# Tuning a nanobody against a bacterial ERCC4 domain-containing protein

The target was a bacterial ERCC4 domain-containing protein: MGNYTKAPDFYVIKDTREQEGYYFSAYGSCLGMVEQKLDTGDYAIQGLEDKCCIERKGCIEELAINLGKTKHAFLNEIERMKSFPHKFIILEFELSDLVNFPENSRIPEKNKAKLKITGKYMLKCLMEFQLYDDVHVLFCGNKRNGFLTVSSILKRINEMYTVGRKK

The starting nanobody, numbered sequentially along its chain: QVQLQESGGGLVQPGGSLRLSCAASGSVSRIGIIGWYRQAPGKQREQVATIDKGGNINYADSVKGRFTISRDNAKNTVYLQMNSLKPEDTAVYYCNAKVLINDYGYRDSWGQGTQVTVSS

Structure prediction before any mutation:
């Protein structure tokens, strides 16, 4: 006869500043979602706030701003992410959208020729975050697949820090 | 398309009580989470209390034991009973609903807010 320890159920925390984000209903080990201020990142697990940091980018234009006009602030955020053992940037667009930027962007045609930032430069920055800052960059393609990816990450993190890896 | 109307705010002395009401109308069946947030001058908005479709309730630590959220589904109304009020509870209180778009996304709907002032 063996005893089982099942991973405890958990709430997802959504940062108060995250707009039009994911909805986590009660399902499986997830009890649902609460909104709470997070110092870094958009989503966390209540009770494991210091273990996982997840940053969501809903469109390529947002990333272009972060890596261009507001780069100083964004790099400060990356620096704060380094204190987390598990850190992710979730991109709700495809790699092809990045490398062909601004082709499939929402930027008006008249403004595309004025852009200083390129897809090649953004790819370089993202790979540097992976190589130097141990940030997992995930091209999820769309919001639905971003949600499914974040859901899986949070469930795995909860298991890792409670019952450990299951075979 | 969910509309939220708050009522019940006002001026109260420390230690007093108030009951806030939030009446929801429109596509109320799409509400996934509904509750109360507050914002004091010069501060960021913070969650106070929420209740989801399954009846799961969450409170901010600062209000646990003093505030109680409840729901009347027949009236599509959510209440916040605020007891043992303190000066630091002074804020504009907003009703908020997370209205489901689909299985994974939502939009926020906000009321206009109601002022709660706790002063002697």
């Amino acid at each position: 006869m063996g005893n089982y320890t099942k991973a405890p159920d958990f709430y997802v925390i959504k940062d108060t500043r995250e707009q039009e984000g994911y909805y986590f209903s009660a399902y499986g080990s997830c009890l649902g979602m609460v909104e709470q201020k997070l110092d870094t990142g958009d989503y966390a697990i209540q009770g494991l706030e210091d273990k996982c940091c997840i940053e969501r980018k809903g469109c390529i234009e947002e990333l272009a701003i972060n890596l261009g006009k507001t780069k100083h602030a964004f790099l400060n955020e990356i620096e704060r992410m380094k204190s987390f053992p598990h850190k992710f940037i979730i991109l709700e667009f495809e790699l092809s959208d990045l490398v062909n930027f601004p082709e499939n962007s929402r930027i008006p045609e008249k403004n595309k020729a004025k852009l200083k930032i390129t897809g090649k430069y953004m790819l370089k920055c993202l790979m540097e975050f992976q190589l130097y800052d141990d940030v997992h960059v995930l091209f999820c393609g769309n919001k639905r697949n971003g949600f499914l990816t974040v859901s899986s990450i949070l469930k795995r993190i909860n298991e890792m820090y409670t019952v450990g890896r299951k075979k | 398309q969910v509309q939220l109307q708050e009522s019940g705010g006002g001026l109260v002395q420390p230690g007093g009580s108030l009951r806030l009401s939030c009446a929801a109308s429109g596509s109320v069946s799409r509400i996934g989470i509904i509750g109360w947030y507050r914002q004091a001058p010069g501060k960021q908005r913070e969650q106070v209390a929420t209740i989801d479709k399954g009846g799961n309730i969450n409170y901010a630590d600062s209000v646990k034991g003093r505030f109680t959220i409840s729901r009347d589904n027949a009236k599509n109304t959510v209440y916040l009973q605020m007891n043992s009020l303190k000066p630091e509870d002074t804020a504009v209180y907003y009703c908020n609903a997370k209205v489901l778009i689909n299985d994974y996304g939502y939009r926020d709907s906000w009321g206009q807010g109601t002022q709660v002032t706790v002063s002697s």

Every structure and every effect on binding described here was computed, not measured in an experiment.

## D52N/G54E/L100V

The first candidate combined D52N and G54E in CDR2 with L100V in CDR3, and it came out far ahead of the start in the prediction. D52 had only grazed the target's L31, whereas N52 hydrogen-bonded to the backbone of target M33. Unlike aspartate, asparagine can donate a hydrogen bond and carries no charge to bury.

E54 brushed the target's Y11, A26 and L31, where glycine had made no steady contact, and V100 lay against target Y23 as leucine had. Binder N56 and N58 also gained packing on the target's V34 and E35, respectively. No single substitution could claim the credit, and all three were carried forward.

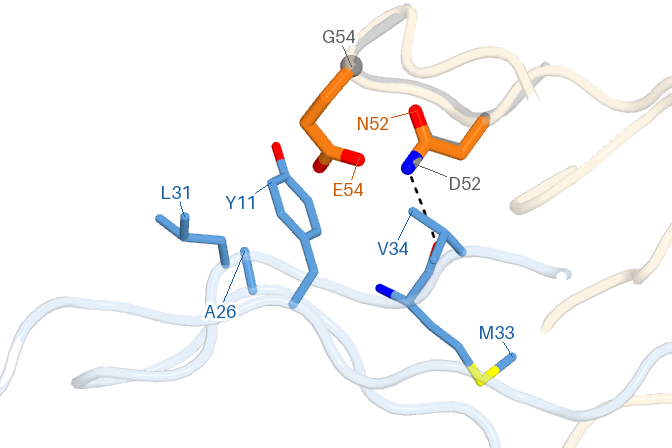
D52N and G54E near target Y11, A26, L31, M33 and V34, with the old binder laid onto the new pose, old side chains in gray, new ones in orange and target residues in blue. Each close-up shows one of several predicted models, with close polar atoms joined by dashes; some don't hold up in repeat predictions, and the text doesn't count them.

## N58Y/R107P

Pairing N58Y in CDR2 with R107P in CDR3 was predicted to impair binding severely. N58 had rested on target E35, while R107 had barely reached target E20. The candidate had no reliable pose, so its new contacts were unknown. Tyrosine may have been too bulky, or proline may have distorted CDR3. Both were dropped.

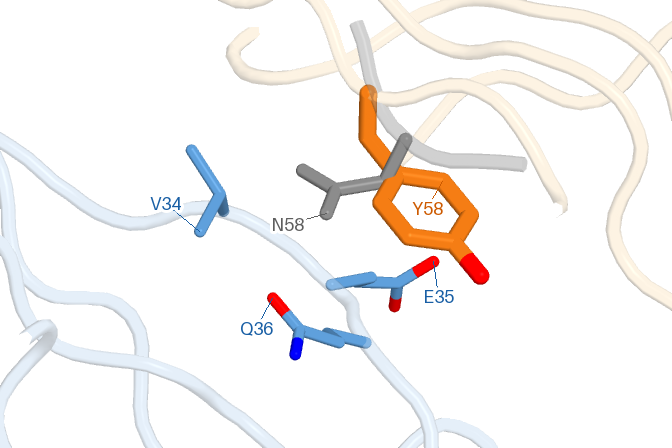
N58Y beside target V34, E35 and Q36.

## Y106W

With Y106W in CDR3, computed binding went down sharply. The tyrosine had packed against the target's K14 and E20 through Y23, and hydrogen-bonded to the backbone of E18, E20 and G21. Tryptophan spread its packing to E18 and Q19 but made none of those bonds. A larger ring apparently could not make up for the missing hydroxyl, and tyrosine stayed.

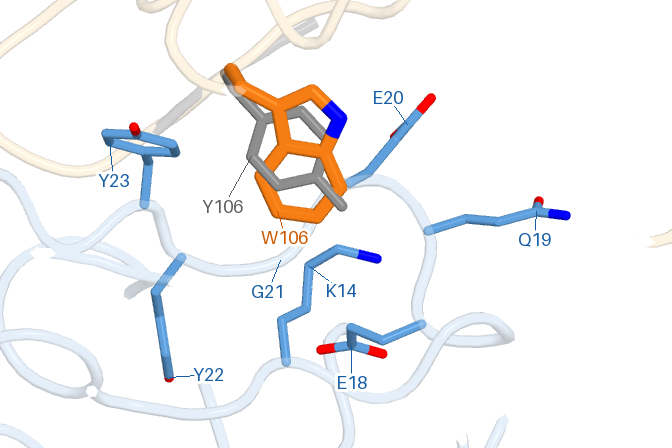
Y106W among target K14 and E18 through Y23.

## I33V/V100G

Shrinking two side chains, with I33V in CDR1 and V100G in CDR3, was expected to hurt badly. Both original residues had leaned on target Y23, and I33 also covered the target's M33, V34 and E35. No dependable pose emerged. Removing hydrophobic bulk around Y23 was a plausible cause, and the pair was discarded.

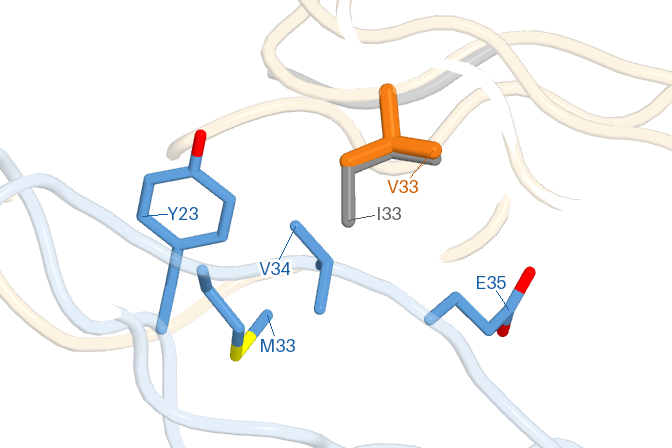
I33V near target Y23, M33, V34 and E35, with the variant laid onto the earlier pose.

## N58Y/R107P/D108P

This candidate revisited N58Y/R107P, added D108P in CDR3, and fell far behind in the prediction. D108 had sat near the like charge of target E20, but its backbone also hydrogen-bonded to that residue. Proline removes the charge along with the backbone NH, and consecutive prolines strongly constrain a loop. The pose was again uncertain, and none of the substitutions was kept.

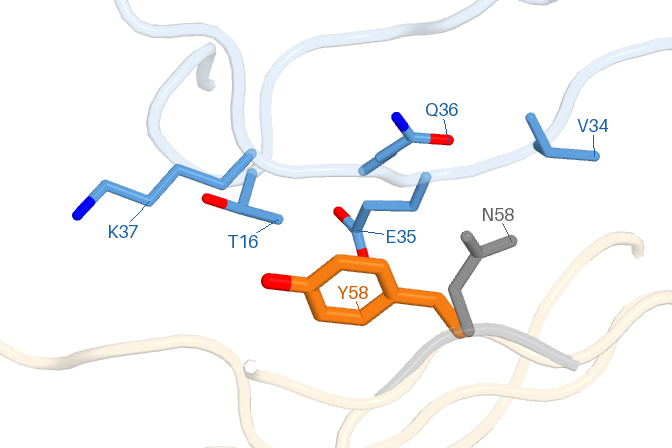
N58Y near target T16 and V34 through K37, with the variant laid onto the earlier pose.

## I33M

On its own, I33M in CDR1 was predicted to improve binding. Methionine touched only target Y23, giving up isoleucine's contacts with the target's M33, V34 and E35, and the whole pose shifted. The binder's framework residue Q47 moved from target T16 onto V34 and E35. Binder N52 switched its hydrogen bond from the backbone of target M33 to that of L31, and binder N56 lost its bond to target Y11.

Any benefit may therefore have come from the resettled interface more than from the side chain itself. This became the best design so far.

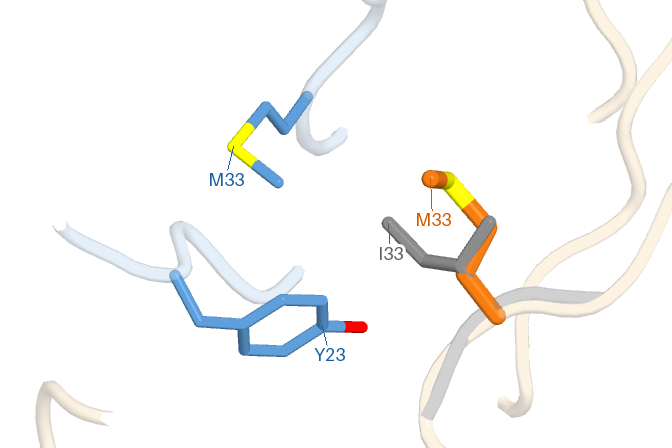
I33M beside target Y23 and M33, with the old binder laid onto the new pose.

## N52T

Computed binding dropped steeply with N52T in CDR2. Asparagine had hydrogen-bonded to the backbone of target L31, whereas threonine hardly touched that residue. Threonine is polar too, but its shorter, branched side chain probably could not reach. N52 was retained.

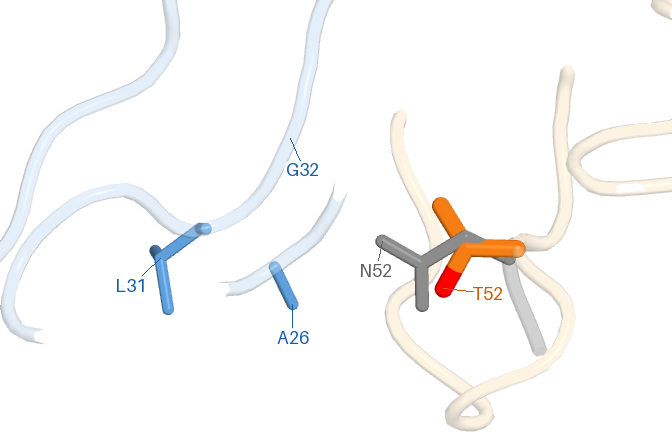
N52T near target A26, L31 and G32.

## N58I/Y104Q

Together, N58I in CDR2 and Y104Q in CDR3 were expected to hurt considerably. I58 still packed on the target's Y11 and V34 but lacked asparagine's hydrogen bond to Q46. Q104 preserved the backbone-to-backbone bond with target Y23 and the contact with F147, yet lost the ring's packing on the helical K143 and R144.

Binder Q47 also lost its packing on target E35, and binder I57 its bond to target Y11. Either substitution could have been responsible, and neither was adopted.

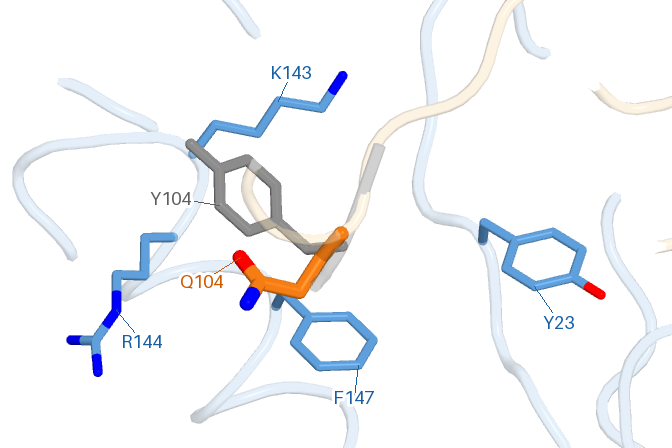
Y104Q facing target Y23, K143, R144 and F147.

## G32P/K98E

G32P in CDR1 with K98E in CDR3 came out far behind in the prediction. The glycine's backbone had hydrogen-bonded to target Y23, while the lysine packed on Y23 and formed a salt bridge with target E35. The candidate could not be placed with confidence. Glutamate would be expected to repel E35, and proline could have reshaped CDR1, so both were left out.

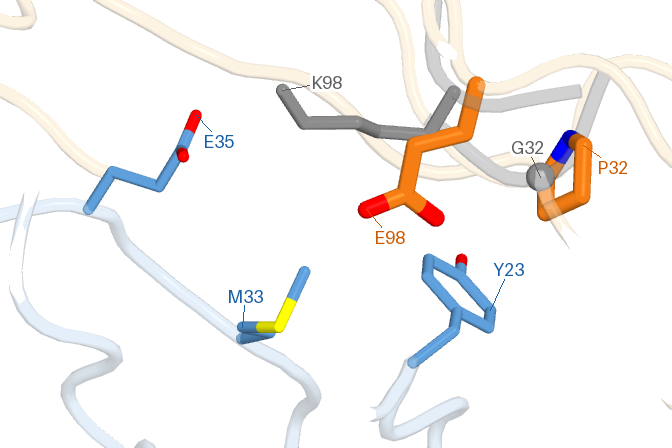
K98E and G32P near target Y23, M33 and E35, with the variant laid onto the earlier pose.

## E54L

The CDR2 substitution E54L was predicted to impair binding substantially. Leucine packed on target A26 just as glutamate had, and the only contact lost was binder N56's packing on target L31. That hardly explained so large an effect, though this spot may suit a polar side chain. Glutamate remained.

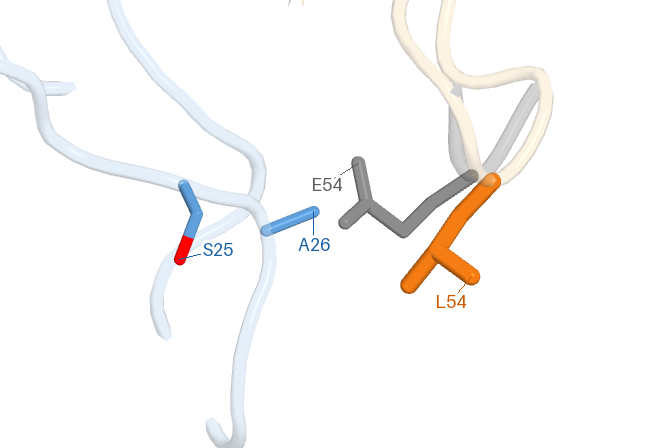
E54L beside target S25 and A26.

## Y104A/Y106W

Replacing both CDR3 tyrosines through Y104A/Y106W sent computed binding far down. Y104 had covered the target's K143, R144 and F147. In the current pose, Y106 hydrogen-bonded to target K14 and packed on K14, Y22, Y23 and M33. The candidate yielded no trustworthy pose, perhaps because two anchors were disturbed at once, and it was set aside.

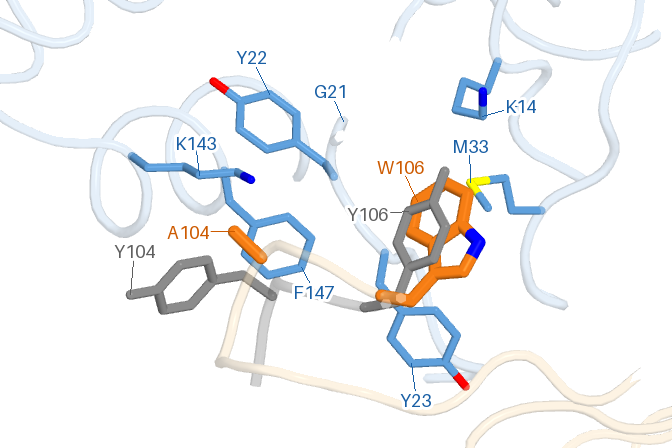
Y106W and Y104A near target K14, G21 through Y23, M33, K143 and F147.

## N56H/I57Y/Y104S

Combining N56H and I57Y in CDR2 with Y104S in CDR3 was expected to hurt. H56 kept asparagine's packing on target L31 but not its hydrogen bond to that backbone. Y57 held on to the bond with target Y11, which uses the binder's main chain. Like glutamine before it, S104 retained the target's Y23 and F147 while losing K143 and R144. The cost could not be divided among the three, and the best design so far stood.

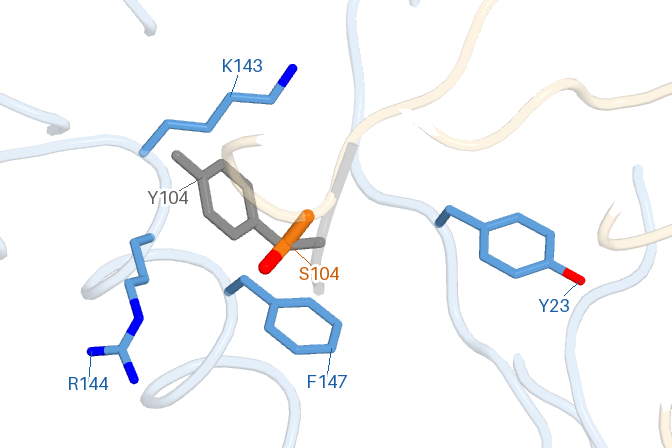
Y104S facing target Y23, K143, R144 and F147.

## M33I/G105S

M33I in CDR1 together with G105S in CDR3 came out ahead in the prediction. The restored isoleucine packed on the target's M33 as well as Y23. S105 lightly touched the target's G21, Y23 and K143, where glycine had only skimmed Y23. Binder K98 shifted its packing from target Y23 to M33 and E35, and binder G32 lost its bond to Y23.

This candidate differed from the first only by G105S, so serine accounted for its predicted edge over that earlier design. Its faint contacts did not explain why, although it may have steadied the loop. Both substitutions were carried forward.

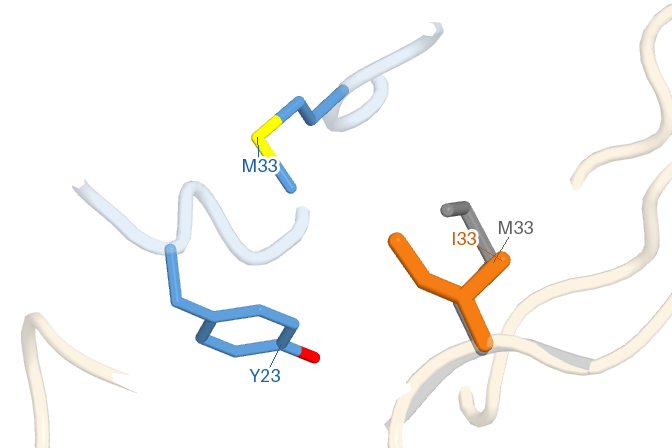
M33I beside target Y23 and M33.

## Y106W in the S105 background

Tried on the updated design, Y106W was again predicted to impair binding heavily. Tryptophan packed along the target's E18 through Y23 and still touched K14, but it lost tyrosine's hydrogen bond to K14 and its packing on target M33. Binder K98 lost contact with that methionine too. As before, broader packing seemed a poor trade for hydrogen bonding, and Y106 was kept.

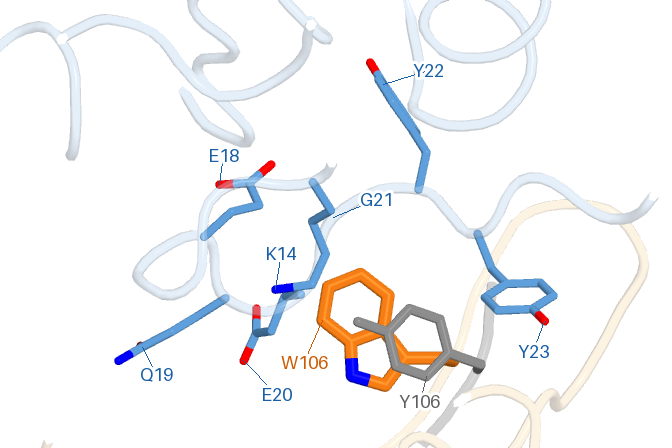
Y106W among target K14 and E18 through Y23.

## I57L/D103R

Computed binding fell a long way with I57L in CDR2 and D103R in CDR3. L57 maintained the backbone bond to target Y11, and R103 only grazed the target's Y23 and F147, as aspartate had. The contacts offered no explanation. Placing a positive charge in the loop facing target K143 and R144 was one possibility. The pair was not taken further.

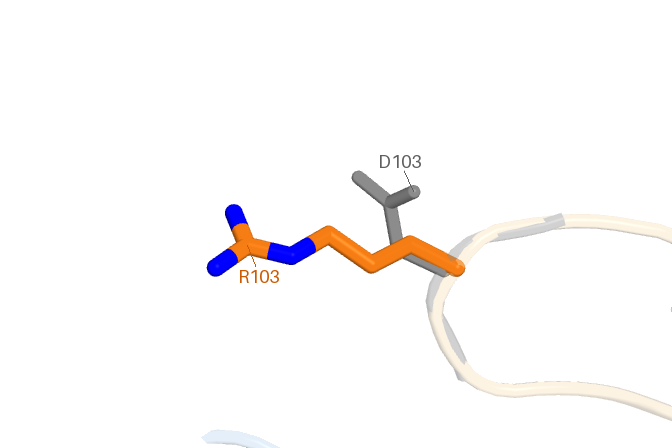
D103R, with no target residue close enough to be drawn.

## N52D/E54G/S105A

Returning CDR2 to its starting residues with N52D/E54G, alongside S105A in CDR3, was expected to hurt greatly. D52 and G54 made no steady contacts, forfeiting the bond to target L31 and the packing on A26. Binder N56 also left L31, bonding to target Y11 instead, and binder Q47 came off target V34.

A105 packed on target K143 and binder Y106 picked up G21, but these gains apparently did not compensate. The result fitted a role for CDR2's grip on L31 without isolating it, and the candidate was dropped.

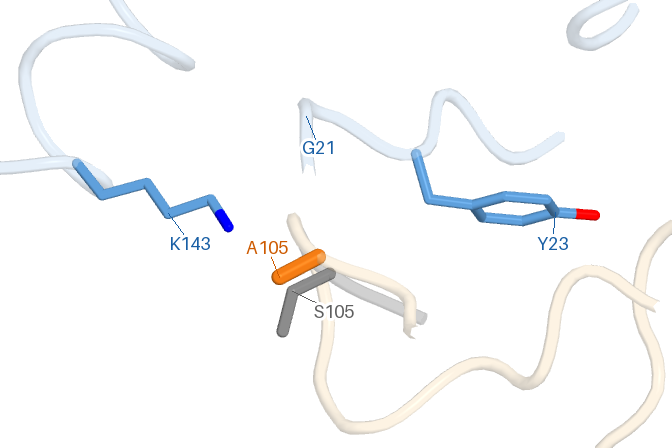
S105A near target G21, Y23 and K143.

## The overall best design

The M33I/G105S candidate was the best overall. It carried D52N/G54E/L100V/G105S relative to the start, came out far ahead of it in the prediction, and had a confidently modelled interface.

Its sequence: QVQLQESGGGLVQPGGSLRLSCAASGSVSRIGIIGWYRQAPGKQREQVATINKEGNINYADSVKGRFTISRDNAKNTVYLQMNSLKPEDTAVYYCNAKVVINDYSYRDSWGQGTQVTVSS

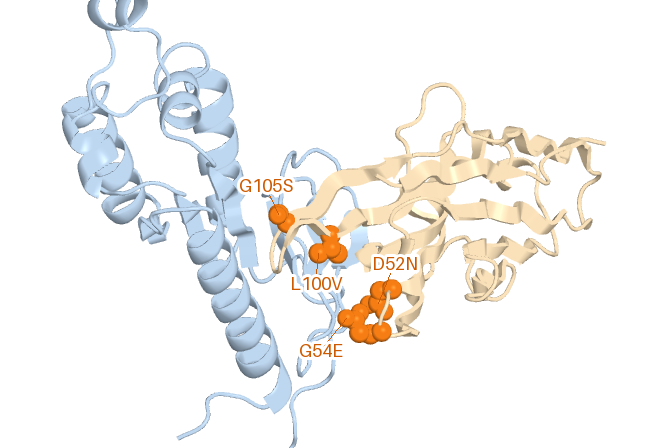
The final complex, with the target in pale blue, the binder in pale orange and side chains that differ from the start as orange spheres.

## What this target wants from a binder

In CDR3, the predictions favored tyrosine at binder position 106, packing around target Y22 and Y23 while hydrogen-bonding to K14. They also favored Y104 across the target's K143, R144 and F147, although it was only replaced alongside other substitutions. Serine was preferred to glycine at 105. Hydrophobic side chains covered target Y23, with isoleucine or methionine at binder position 33 and valine at 100.

Target E35 was met by the binder's positively charged K98 and by hydrogen bonds from framework Y37 and Q47. In CDR2, the favored residues were polar: N52 and N56 bonding to the backbone of target L31, N58 bonding to Q46, and E54 resting on A26.

The clearest things to avoid, according to the predictions, were Y106W, N52T and E54L, each very costly alone. Candidates that introduced proline into CDR1 or CDR3, reversed the charge at 98, or shrank both 33 and 100 also fared badly, though always with several substitutions sharing the blame.